# Nanobody variants at the surface of adenosylcobinamide kinase

The target is adenosylcobinamide kinase from Thermoanaerobacteraceae, an enzyme of cobalamin biosynthesis. The site combines helical surface with neighbouring loops, and the binder is a 119-residue nanobody.

Target sequence: MVSGYRRELHPLGHKEDSLFPRVKAGLNHFILVTGGARSGKSRFAESLLREEPEVLYLATAVITDAEMEERIKAHRSRRPRHWRTLEEPEELLRVLEQVPSDRALLLDCLGIWVSNLLVAGREAKEIEEQARELVAALRQREGRTVVVTSEVGMGLVPTSASGRVYRDLLGSINQMLAQAADMAYLVVCGLPVQIKP

Starting binder: QLQLVESGGGLVQPGGSLRLSCEASGFIISEYETYWYRQAPGKQRELVAFISTGGGTKYADSVKGRFTISRDNAKNTVYLQMNSLRPEDTAIYYCVTRRIEDDDPPIYWGKGTPVTVSS

Predicted starting complex, target first:
């Protein structure tokens, strides 16, 4: 009966660093990158994945054929690294179910995703619920996951009702993302500022 | 008075053609991405066609080769040319614009224009 107590890998407390030190539990797998329009946030987010052997680039913008070719060309210069681009403007949860949990992911961008759902006629409450499910799914991924979103709350309040709905809704969703993320960055003038931890 | 007005819908026989227009008032439509959506009775809205601010286009698979989106900046209007129409193209067609790269991205909706393809 001696080893029954050995399963007290739990007496190291509630942390996941057990009797055998694991590779740092602080490997930050879920990274949020936010910033304003033209801040350089996407370029910074891409840089966080530069060392990954394979990256899934999940784009929420509608991508023209010419734009797709340009993105492929931009990634070609690094032969040992393979980036695959997927376009999904709306059904992110379905895509995440089919993407390997341990594959590095760049999701670009949730600001565009929220806008897509509003344009498609979805209600704000429904979008918020889908965002909550999406955040939960992203948090459970094992691979390095970089999520790009937009900061839209630091400017003037929009004059249109639809603009105000978008601003408020994305602000709420960004708070959910930041709470779930291991690290968060605000990109300003092309320069990242770490805002979490 | 910022608005989009769709027009050009109507009743047409299978194989026929229609050109839908989406005219913007109070803003410059070429500064916005423009979408055509459609919604058949009892169905969700679906994207039909897209034109970017730079003029790049994309189409749903169900309409490729039959529909063409275009923009006339002088008339502040986006068009959807619909050829070889089929009964399954019957829907209310909506024009939608947004500017996703602004800190304050406005979203504008038209009221829709009905298209009926009667067999």
């Amino acid at each position: 009966m001696v080893s029954g107590y050995r399963r007290e890998l739990h007496p190291l407390g509630h942390k996941e660093d057990s009797l055998f030190p694991r590779v740092k539990a602080g490997l930050n797998h879920f990274i949020l990158v936010t910033g304003g329009a033209r801040s350089g946030k996407s370029r910074f987010a891409e840089s966080l994945l530069r060392e990954e052997p394979e990256v899934l680039y999940l784009a929420t913008a509608v991508i023209t054929d010419a734009e797709m070719e340009e993105r492929i060309k931009a990634h070609r210069s690094r032969r040992p690294r393979h980036w695959r681009t997927l376009e999904e403007p709306e059904e992110l949860l379905r895509v995440l179910e089919q993407v390997p949990s341990d594959r590095a992911l760049l999701l670009d961008c949730l600001g565009i995703w929220v806008s897509n759902l509003l344009v498609a006629g979805r209600e704000a409450k429904e979008i918020e619920e889908q965002a909550r499910e999406l955040v939960a799914a992203l948090r459970q991924r094992e691979g390095r996951t970089v999520v790009v979103t937009s900061e839209v709350g630091m400017g003037l309040v929009p004059t249109s009702a639809s603009g105000r709905v978008y601003r408020d809704l994305l602000g709420s969703i960004n708070q959910m993302l930041a709470q779930a993320a291991d690290m968060a960055y605000l990109v300003v003038c092309g320069l990242p500022v770490q805002i979490k931890p | 008075q910022l608005q989009l007005v769709e027009s050009g819908g109507g009743l047409v026989q299978p194989g026929g053609s229609l050109r839908l227009s989406c005219e913007a008032s109070g803003f410059i439509i070429s500064e916005y991405e423009t979408y055509w959506y459609r919604q058949a009775p009892g169905k969700q809205r679906e994207l039909v066609a897209f034109i970017s601010t730079g003029g790049g286009t994309k189409y749903a698979d169900s309409v490729k080769g039959r529909f063409t989106i275009s923009r006339d900046n002088a008339k502040n209007t986006v068009y959807l040319q619909m050829n070889s129409l089929r009964p399954e193209d019957t829907a209310i067609y909506y024009c939608v614009t947004r500017r996703i790269e602004d800190d304050d991205p406005p979203i504008y909706w038209g009221k829709g224009t009905p298209v009926t393809v009667s067999s």

Numbering runs sequentially along each chain and follows no antibody scheme. The site includes the target's helical stretches Gly111 to Ala120 and Ser162 to Arg167, along with loop residues such as Ala37, Val62, Val152 and Pro158. At the start, the binder's CDR3 loop meets both helices, its framework covers target Leu118 to Ala120, and its CDR2 lies against target Val62 to Thr64.

Nothing here is measured: the structures are predicted, and each effect on binding is a computational judgement of the modelled interface. Each round is built on and compared with the current lead, initially the starting binder.

## CDR3 along the Gly111 to Ala120 helix

Round 1 makes I107V in CDR3, where Ile107 rests on target Leu118 and forms a backbone hydrogen bond to target Ser162. The computed result is much weaker binding. The variant cannot be placed reliably, so its contacts are unknown. Valine is one carbon shorter and may fail to reach the hydrophobic surface.

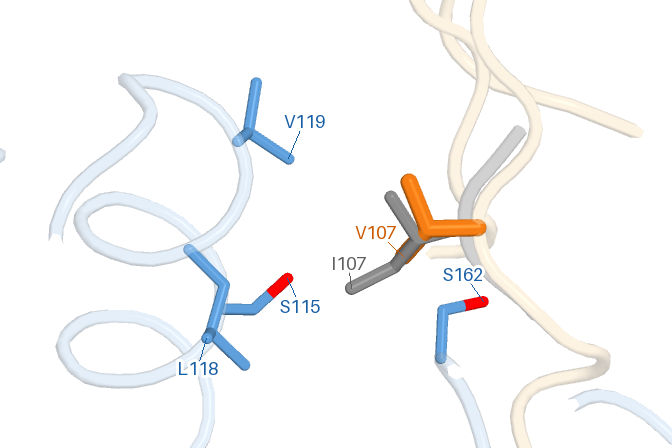
I107V laid onto the earlier pose near target Leu118, Val119 and Ser162, with the old side chain gray, the new one orange and target residues blue. The close-ups each come from a single predicted structure, whose polar contacts are dashed; the text follows the consensus of the predictions, so the two can differ.

Round 2 makes R98E, replacing a CDR3 arginine that lies against target Ser115 and hydrogen-bonds to it and to Asn116. In the model, R98E appears highly detrimental to binding. No dependable pose emerges. Glutamate is shorter and oppositely charged, and probably cannot replace arginine as a hydrogen-bond donor.

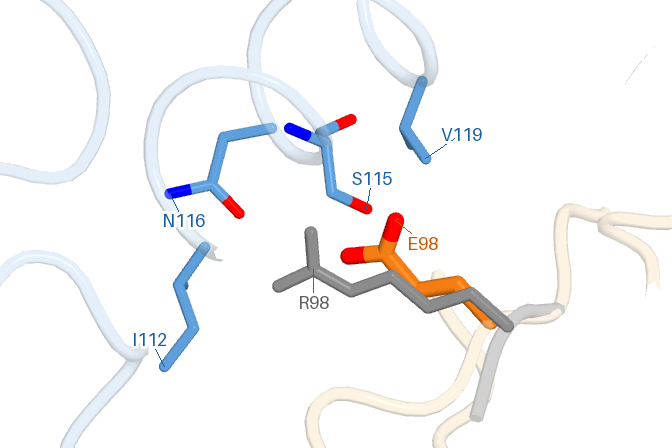
R98E laid onto the earlier pose, with target Ile112, Ser115, Asn116 and Val119.

Round 3 makes V96L at the base of CDR3, where valine touches target Val119. The variant is predicted to engage the target about as strongly as the current lead does, and is not kept. Leucine also meets Val119, although the binder sits differently, so the extra bulk seems to add little.

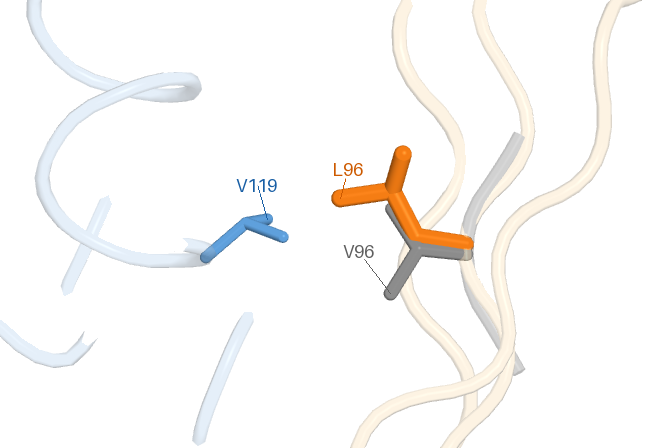
V96L beside target Val119, with the old binder laid onto the new pose.

Round 4 combines V96I+R98L+I100M. Binder Val96 contacts target Val119, Arg98 bonds to target Ser115 and Asn116, and Ile100 leans on target Ile112. Against the current lead, these changes are predicted to leave a far poorer binder, with no trustworthy placement. Leucine cannot make the arginine's hydrogen bonds, a plausible cause that this combination does not isolate.

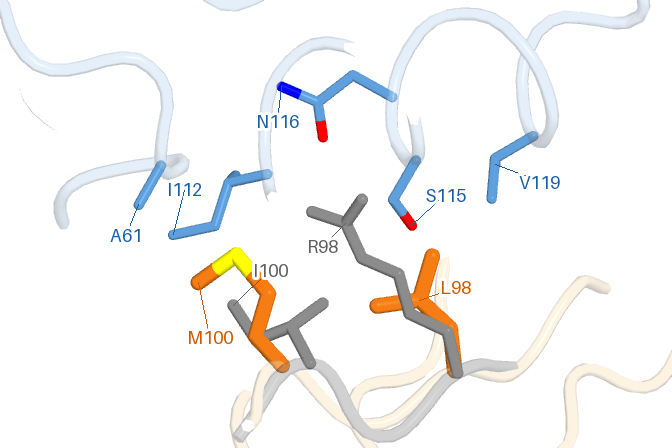
I100M and R98L laid onto the earlier pose, near target Ile112, Ser115 and Asn116.

## The middle of CDR3

Round 5 makes I100W+D103P+D104F. Binder Ile100 sits on target Ile112, Asp103 grazes target Val152, and Asp104 has no consistent partner. In simulations of the complex, the variant binds far more favorably and becomes the current lead.

The pose shifts. Trp100 covers target Ile112 and Ser115, Pro103 meets target Val152, and Phe104 lies against target Val152, Pro158 and Arg167. Elsewhere, binder Tyr37 gains a hydrogen bond to target Glu90, while binder Glu101 loses its salt bridge to target Arg38. Burial of nonpolar surface by the aromatic rings likely helps, though the gain belongs to the set as a whole.

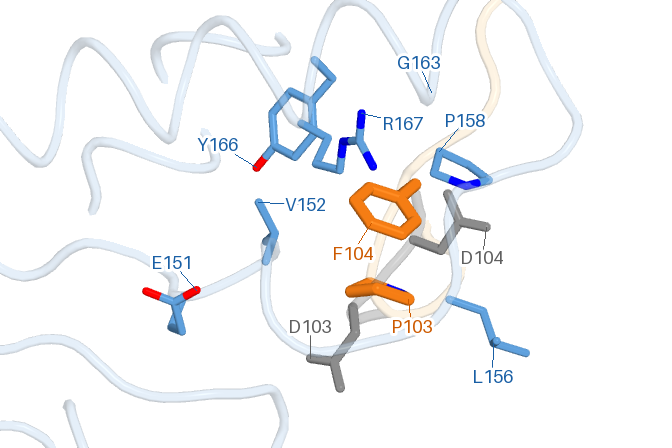
D104F and D103P, with target Val152, Pro158, Tyr166 and Arg167.

Round 6 replaces prolines through P103D+P105A+P106V. Binder Pro103 contacts target Val152, Pro105 contacts target Tyr166, and Pro106 skims target Ser160 and Ser162. Tighter binding is computed, and this variant takes over as the current lead. Asp103 lies against target Gly36 and Ala37 and hydrogen-bonds to the Ala37 backbone, while Ala105 and Val106 keep their predecessors' partners. Binder Trp100 and Phe104 now reach target Tyr166. A less constrained loop may settle better, but the individual contributions are unresolved.

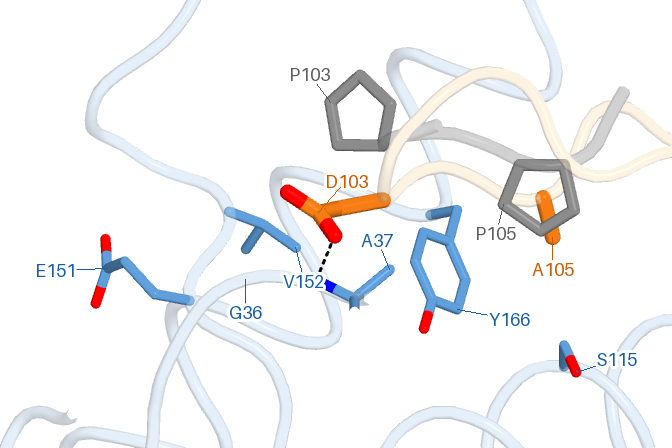
P103D and P105A, with target Gly36, Ala37, Val152 and Tyr166.

## CDR2 alongside CDR3

Round 7 makes K58A+Y59I+V106Y. In CDR2, Lys58 now rests on target Asp65 and the Tyr59 backbone hydrogen-bonds to it, while CDR3 Val106 brushes target Ser160 and Ser162. The combination appears strongly detrimental to predicted binding. Tyr106 reaches target Pro158, Ser160 and Gly163, but Ala58 meets target Thr64 instead of Asp65, and Ile59 has no stable partner. The backbone bond from binder Thr57 to Asp65 also goes. Releasing Asp65 may cost more than the new contacts return.

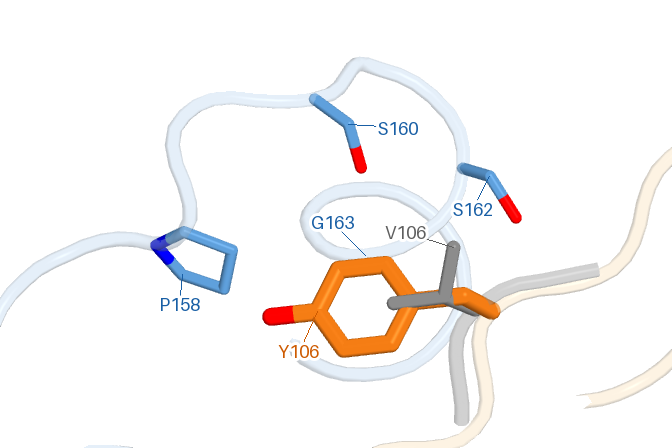
V106Y, with target Pro158, Ser160, Ser162 and Gly163.

Round 8 makes K58W+F104Y+A105M. Binder Lys58 touches target Asp65, Phe104 sits among target Val152, Pro158, Tyr166 and Arg167, and Ala105 touches that same tyrosine. The modelled variant engages the target far less strongly than the current lead does. Met105 retains Tyr166, but Trp58 makes only glancing contact and Tyr104 holds none consistently. The added hydroxyl may suit the largely nonpolar patch poorly, or the other bulky replacements may disturb the fit.

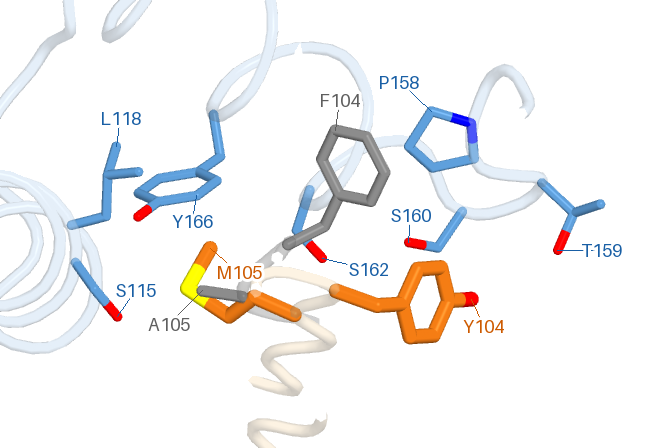
A105M and F104Y, with target Ser115, Pro158, Ser162 and Tyr166.

Round 9 makes R98T+A105Y+I107H. Binder Arg98 bonds to target Ser115 and Asn116, and Ala105 contacts target Tyr166. Binder Ile107 covers target Leu118 and Val119, with its backbone bonded to Ser162. Against the current lead, the prediction is a much poorer binder whose position is uncertain. Lost reach at 98, crowding at 105 and added polarity at 107 could each contribute.

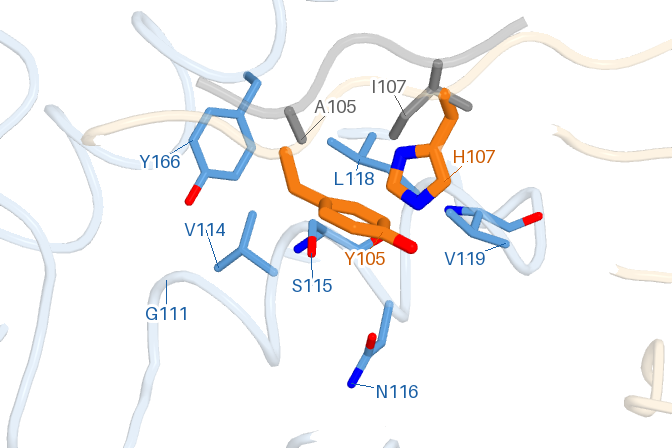
A105Y and I107H laid onto the earlier pose, near target Ser115, Leu118, Val119 and Tyr166.

Round 10 makes F50S+R98Y+F104L. Binder Phe50 lies on target Val62, Arg98 bonds to target Ser115 and Asn116, and Phe104 occupies the patch around target Val152 and Pro158. In simulations, the variant binds far less favorably and finds no reliable pose. Removing the phenyl rings probably reduces hydrophobic burial, and tyrosine is unlikely to reproduce arginine's bonding geometry.

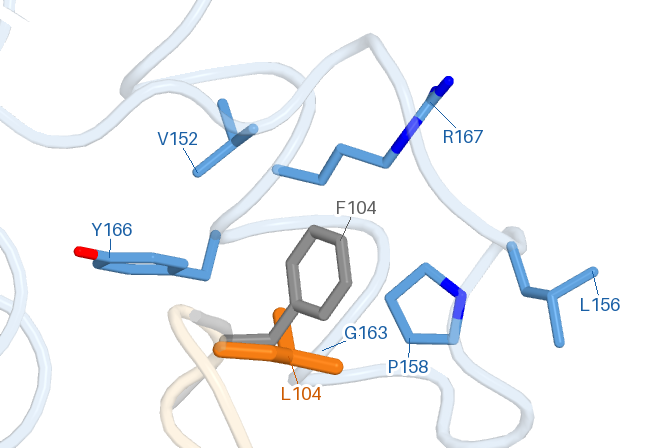
F104L laid onto the earlier pose, near target Val152, Pro158, Tyr166 and Arg167.

Round 11 makes G56R at a CDR2 glycine that just reaches target Thr64. Weaker binding is computed for this change. Arg56 finds no lasting partner, binder Thr57 and Lys58 let go of target Asp65, and binder Phe50 moves from target Val62 to Thr64. Glycine's small size or backbone freedom may be what lets CDR2 lie against this stretch.

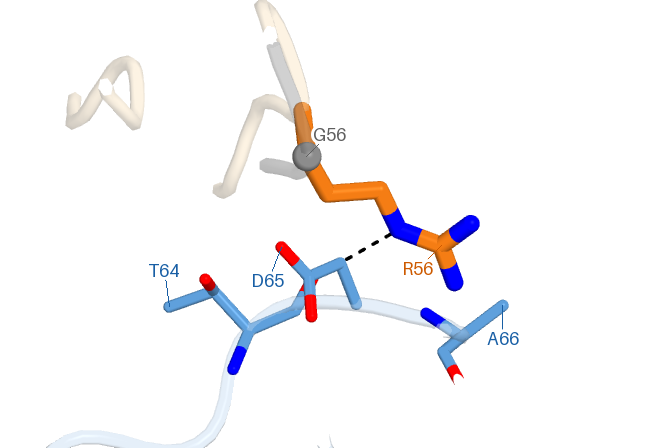
G56R, with target Thr64, Asp65 and Ala66.

## CDR3 and its neighbouring loops

Round 12 makes A105P in the current lead, still the round 6 design, where Ala105 contacts target Tyr166. A105P appears beneficial to modelled binding and is carried forward. Pro105 touches target Ser115 as well as Tyr166, and its backbone hydrogen-bonds to target Ser162 and the Gly163 backbone. Binder Phe104, Val106 and Ile107 all gain packing nearby, although Asp103 loses its bond to target Ala37. Proline probably holds the loop in a shape that fits here, which suggests that round 6 gains despite its alanine.

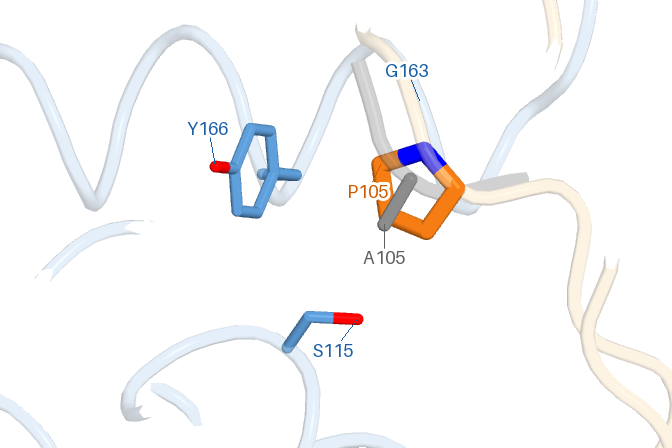
A105P, with target Ser115, Gly163 and Tyr166.

Round 13 makes Y35L+V96Y+D103I. CDR1 Tyr35 spans target Val62 and Val119, binder Val96 also touches Val119, and Asp103 lightly contacts target Ala37, Val152 and Tyr166. The variant is expected to engage the target less strongly than the current lead does. Leu35 keeps only Val119, Tyr96 extends to target Ala120, and Ile103 settles on Ala37 and Val152. However, binder Tyr37 leaves Val119 and binder Trp100 leaves Tyr166, so the new packing may come at the expense of the existing fit.

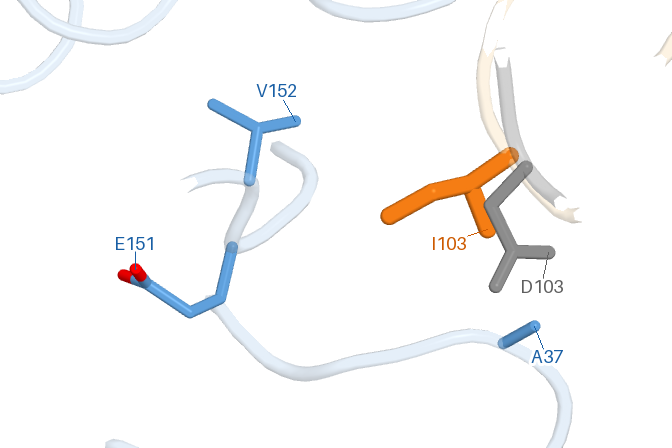
D103I, with target Ala37, Glu151 and Val152.

Round 14 makes Y59T+R98H+P105K. The binder's Tyr59 backbone bonds to target Asp65, Arg98 to target Ser115 and Asn116, and the Pro105 backbone to target Ser162 and Gly163. Against the current lead, these changes are predicted to leave a far poorer binder, without a credible pose. Histidine lacks arginine's reach and lysine lacks proline's rigidity, and either could explain the loss.

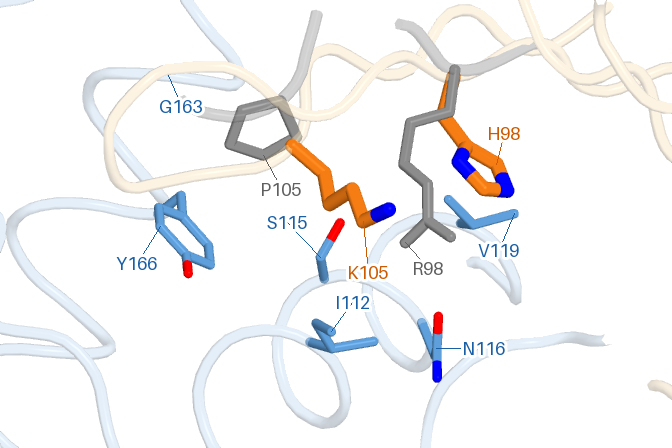
P105K and R98H laid onto the earlier pose, near target Ser115, Asn116, Gly163 and Tyr166.

Round 15 makes E31D+D102G+D103P. Neither CDR1 Glu31 nor CDR3 Asp102 has a regular partner, and Asp103 only skims target Ala37, Val152 and Tyr166. In simulations, the variant binds about as favorably as the current lead, which stays in place. Pro103 meets Val152, while Asp31 and Gly102 remain unengaged. These positions seem peripheral enough to tolerate such changes.

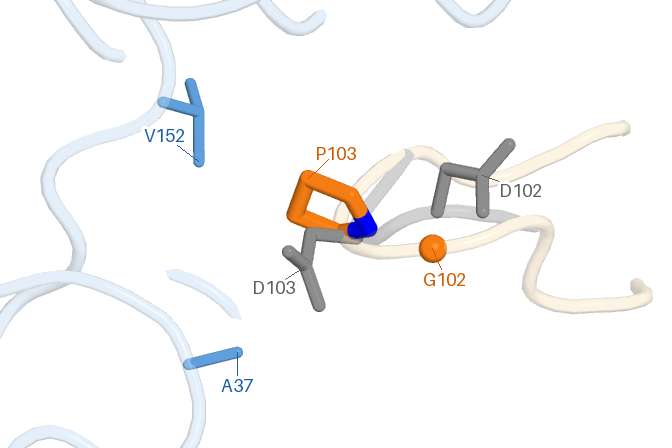
D103P and D102G, with target Ala37 and Val152.

Round 16 makes W100I+F104D+V106D. Binder Trp100 covers target Ile112, Ser115 and Tyr166, Phe104 fills the patch around target Val152, Pro158 and Tyr166, and Val106 touches target Ser160. Much weaker binding is computed. In a shifted pose, Ile100 contacts target Met68, Arg71 and Ile112, and Asp106 lacks a steady partner. Asp104 forms a salt bridge with target Lys41 and hydrogen bonds to target Ala37 and Ser150. These polar contacts apparently cannot repay the lost aromatic packing and the loosening of CDR2.

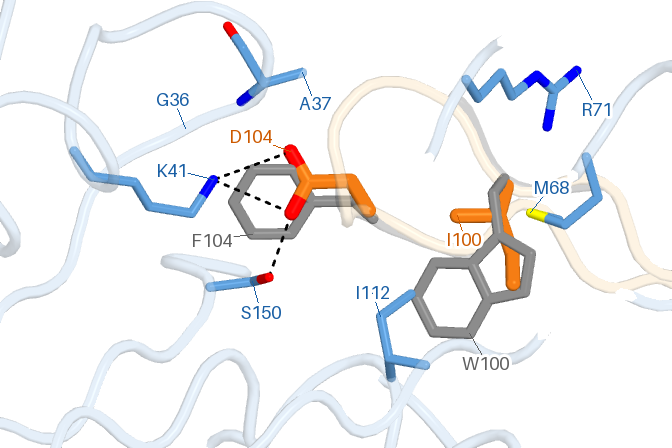
F104D and W100I near target Ala37, Lys41, Met68, Arg71 and Ile112, with the old binder laid onto the new pose.

Round 17 makes E33Q+D103S+P105A. CDR1 Glu33 has no consistent contact and binder Asp103 only marginal ones, whereas Pro105 rests on target Ser115 and Tyr166 and bonds to Ser162 and Gly163. The set appears highly detrimental to predicted binding. Gln33 stays unengaged, Ser103 bonds to the backbone of target Ala37, and Ala105 retains only Tyr166. Losing the proline is a likely contributor, given round 12, but alanine is tolerated in round 6 and the contacts do not fully explain so large a drop.

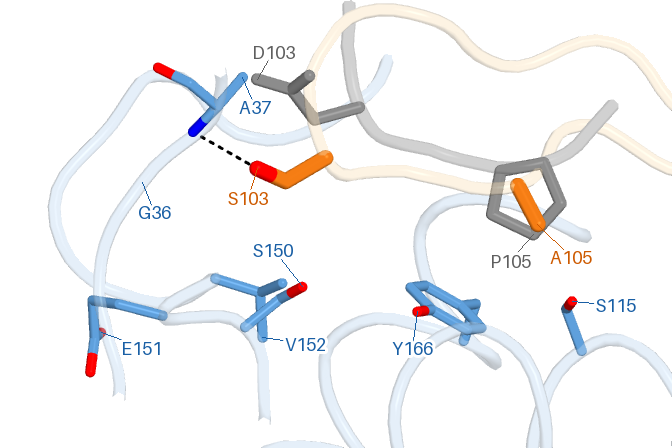
P105A and D103S, with target Ala37, Ser115, Val152 and Tyr166.

## The assembled interface

The best design overall comes from round 12. It differs from the start by I100W+D104F+P106V and is predicted to bind far better, with a confidently modelled interface.

Final binder: QLQLVESGGGLVQPGGSLRLSCEASGFIISEYETYWYRQAPGKQRELVAFISTGGGTKYADSVKGRFTISRDNAKNTVYLQMNSLRPEDTAIYYCVTRRWEDDFPVIYWGKGTPVTVSS

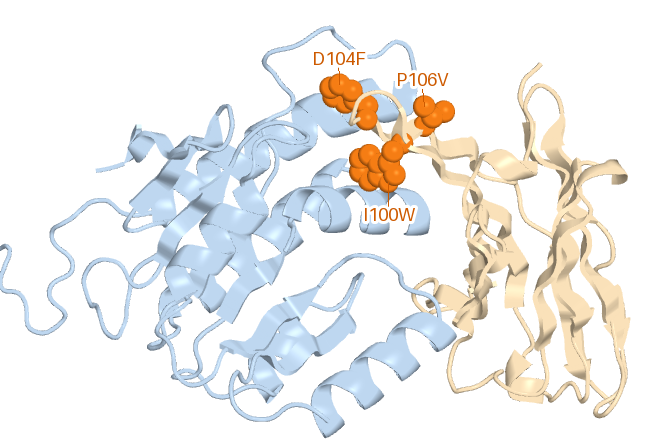
The whole final complex, with the target pale blue, the binder pale orange and side chains that differ from the start as orange spheres.

## What the target wants from a binder

The predictions favor a CDR3 that bridges the target's helices with hydrophobic packing and well-placed hydrogen bonds. Single changes give the clearest evidence: a long donor, Arg98, for target Ser115 and Asn116; a full-length Ile107 over target Leu118 and Val119; and a rigid Pro105 beside target Gly163 and Tyr166. Combined changes also favor aromatic residues, with Trp100 on target Ile112 and Phe104 against target Val152 and Pro158. The separate value of binder Val106 is unresolved.

Around this core, the favored design surrounds target Val119 with binder Tyr35, Tyr37 and Val96, and keeps CDR2 close to target Val62 and Asp65, with glycine at 56. Binder positions 31, 102 and 103 look more permissive, and 96 accepts leucine. The predictions argue against replacing Arg98, shortening Ile107, putting arginine at 56 or making 104 polar. They also disfavor new contacts, including salt bridges, that come at the cost of the aromatic packing or the backbone bonds to target Asp65.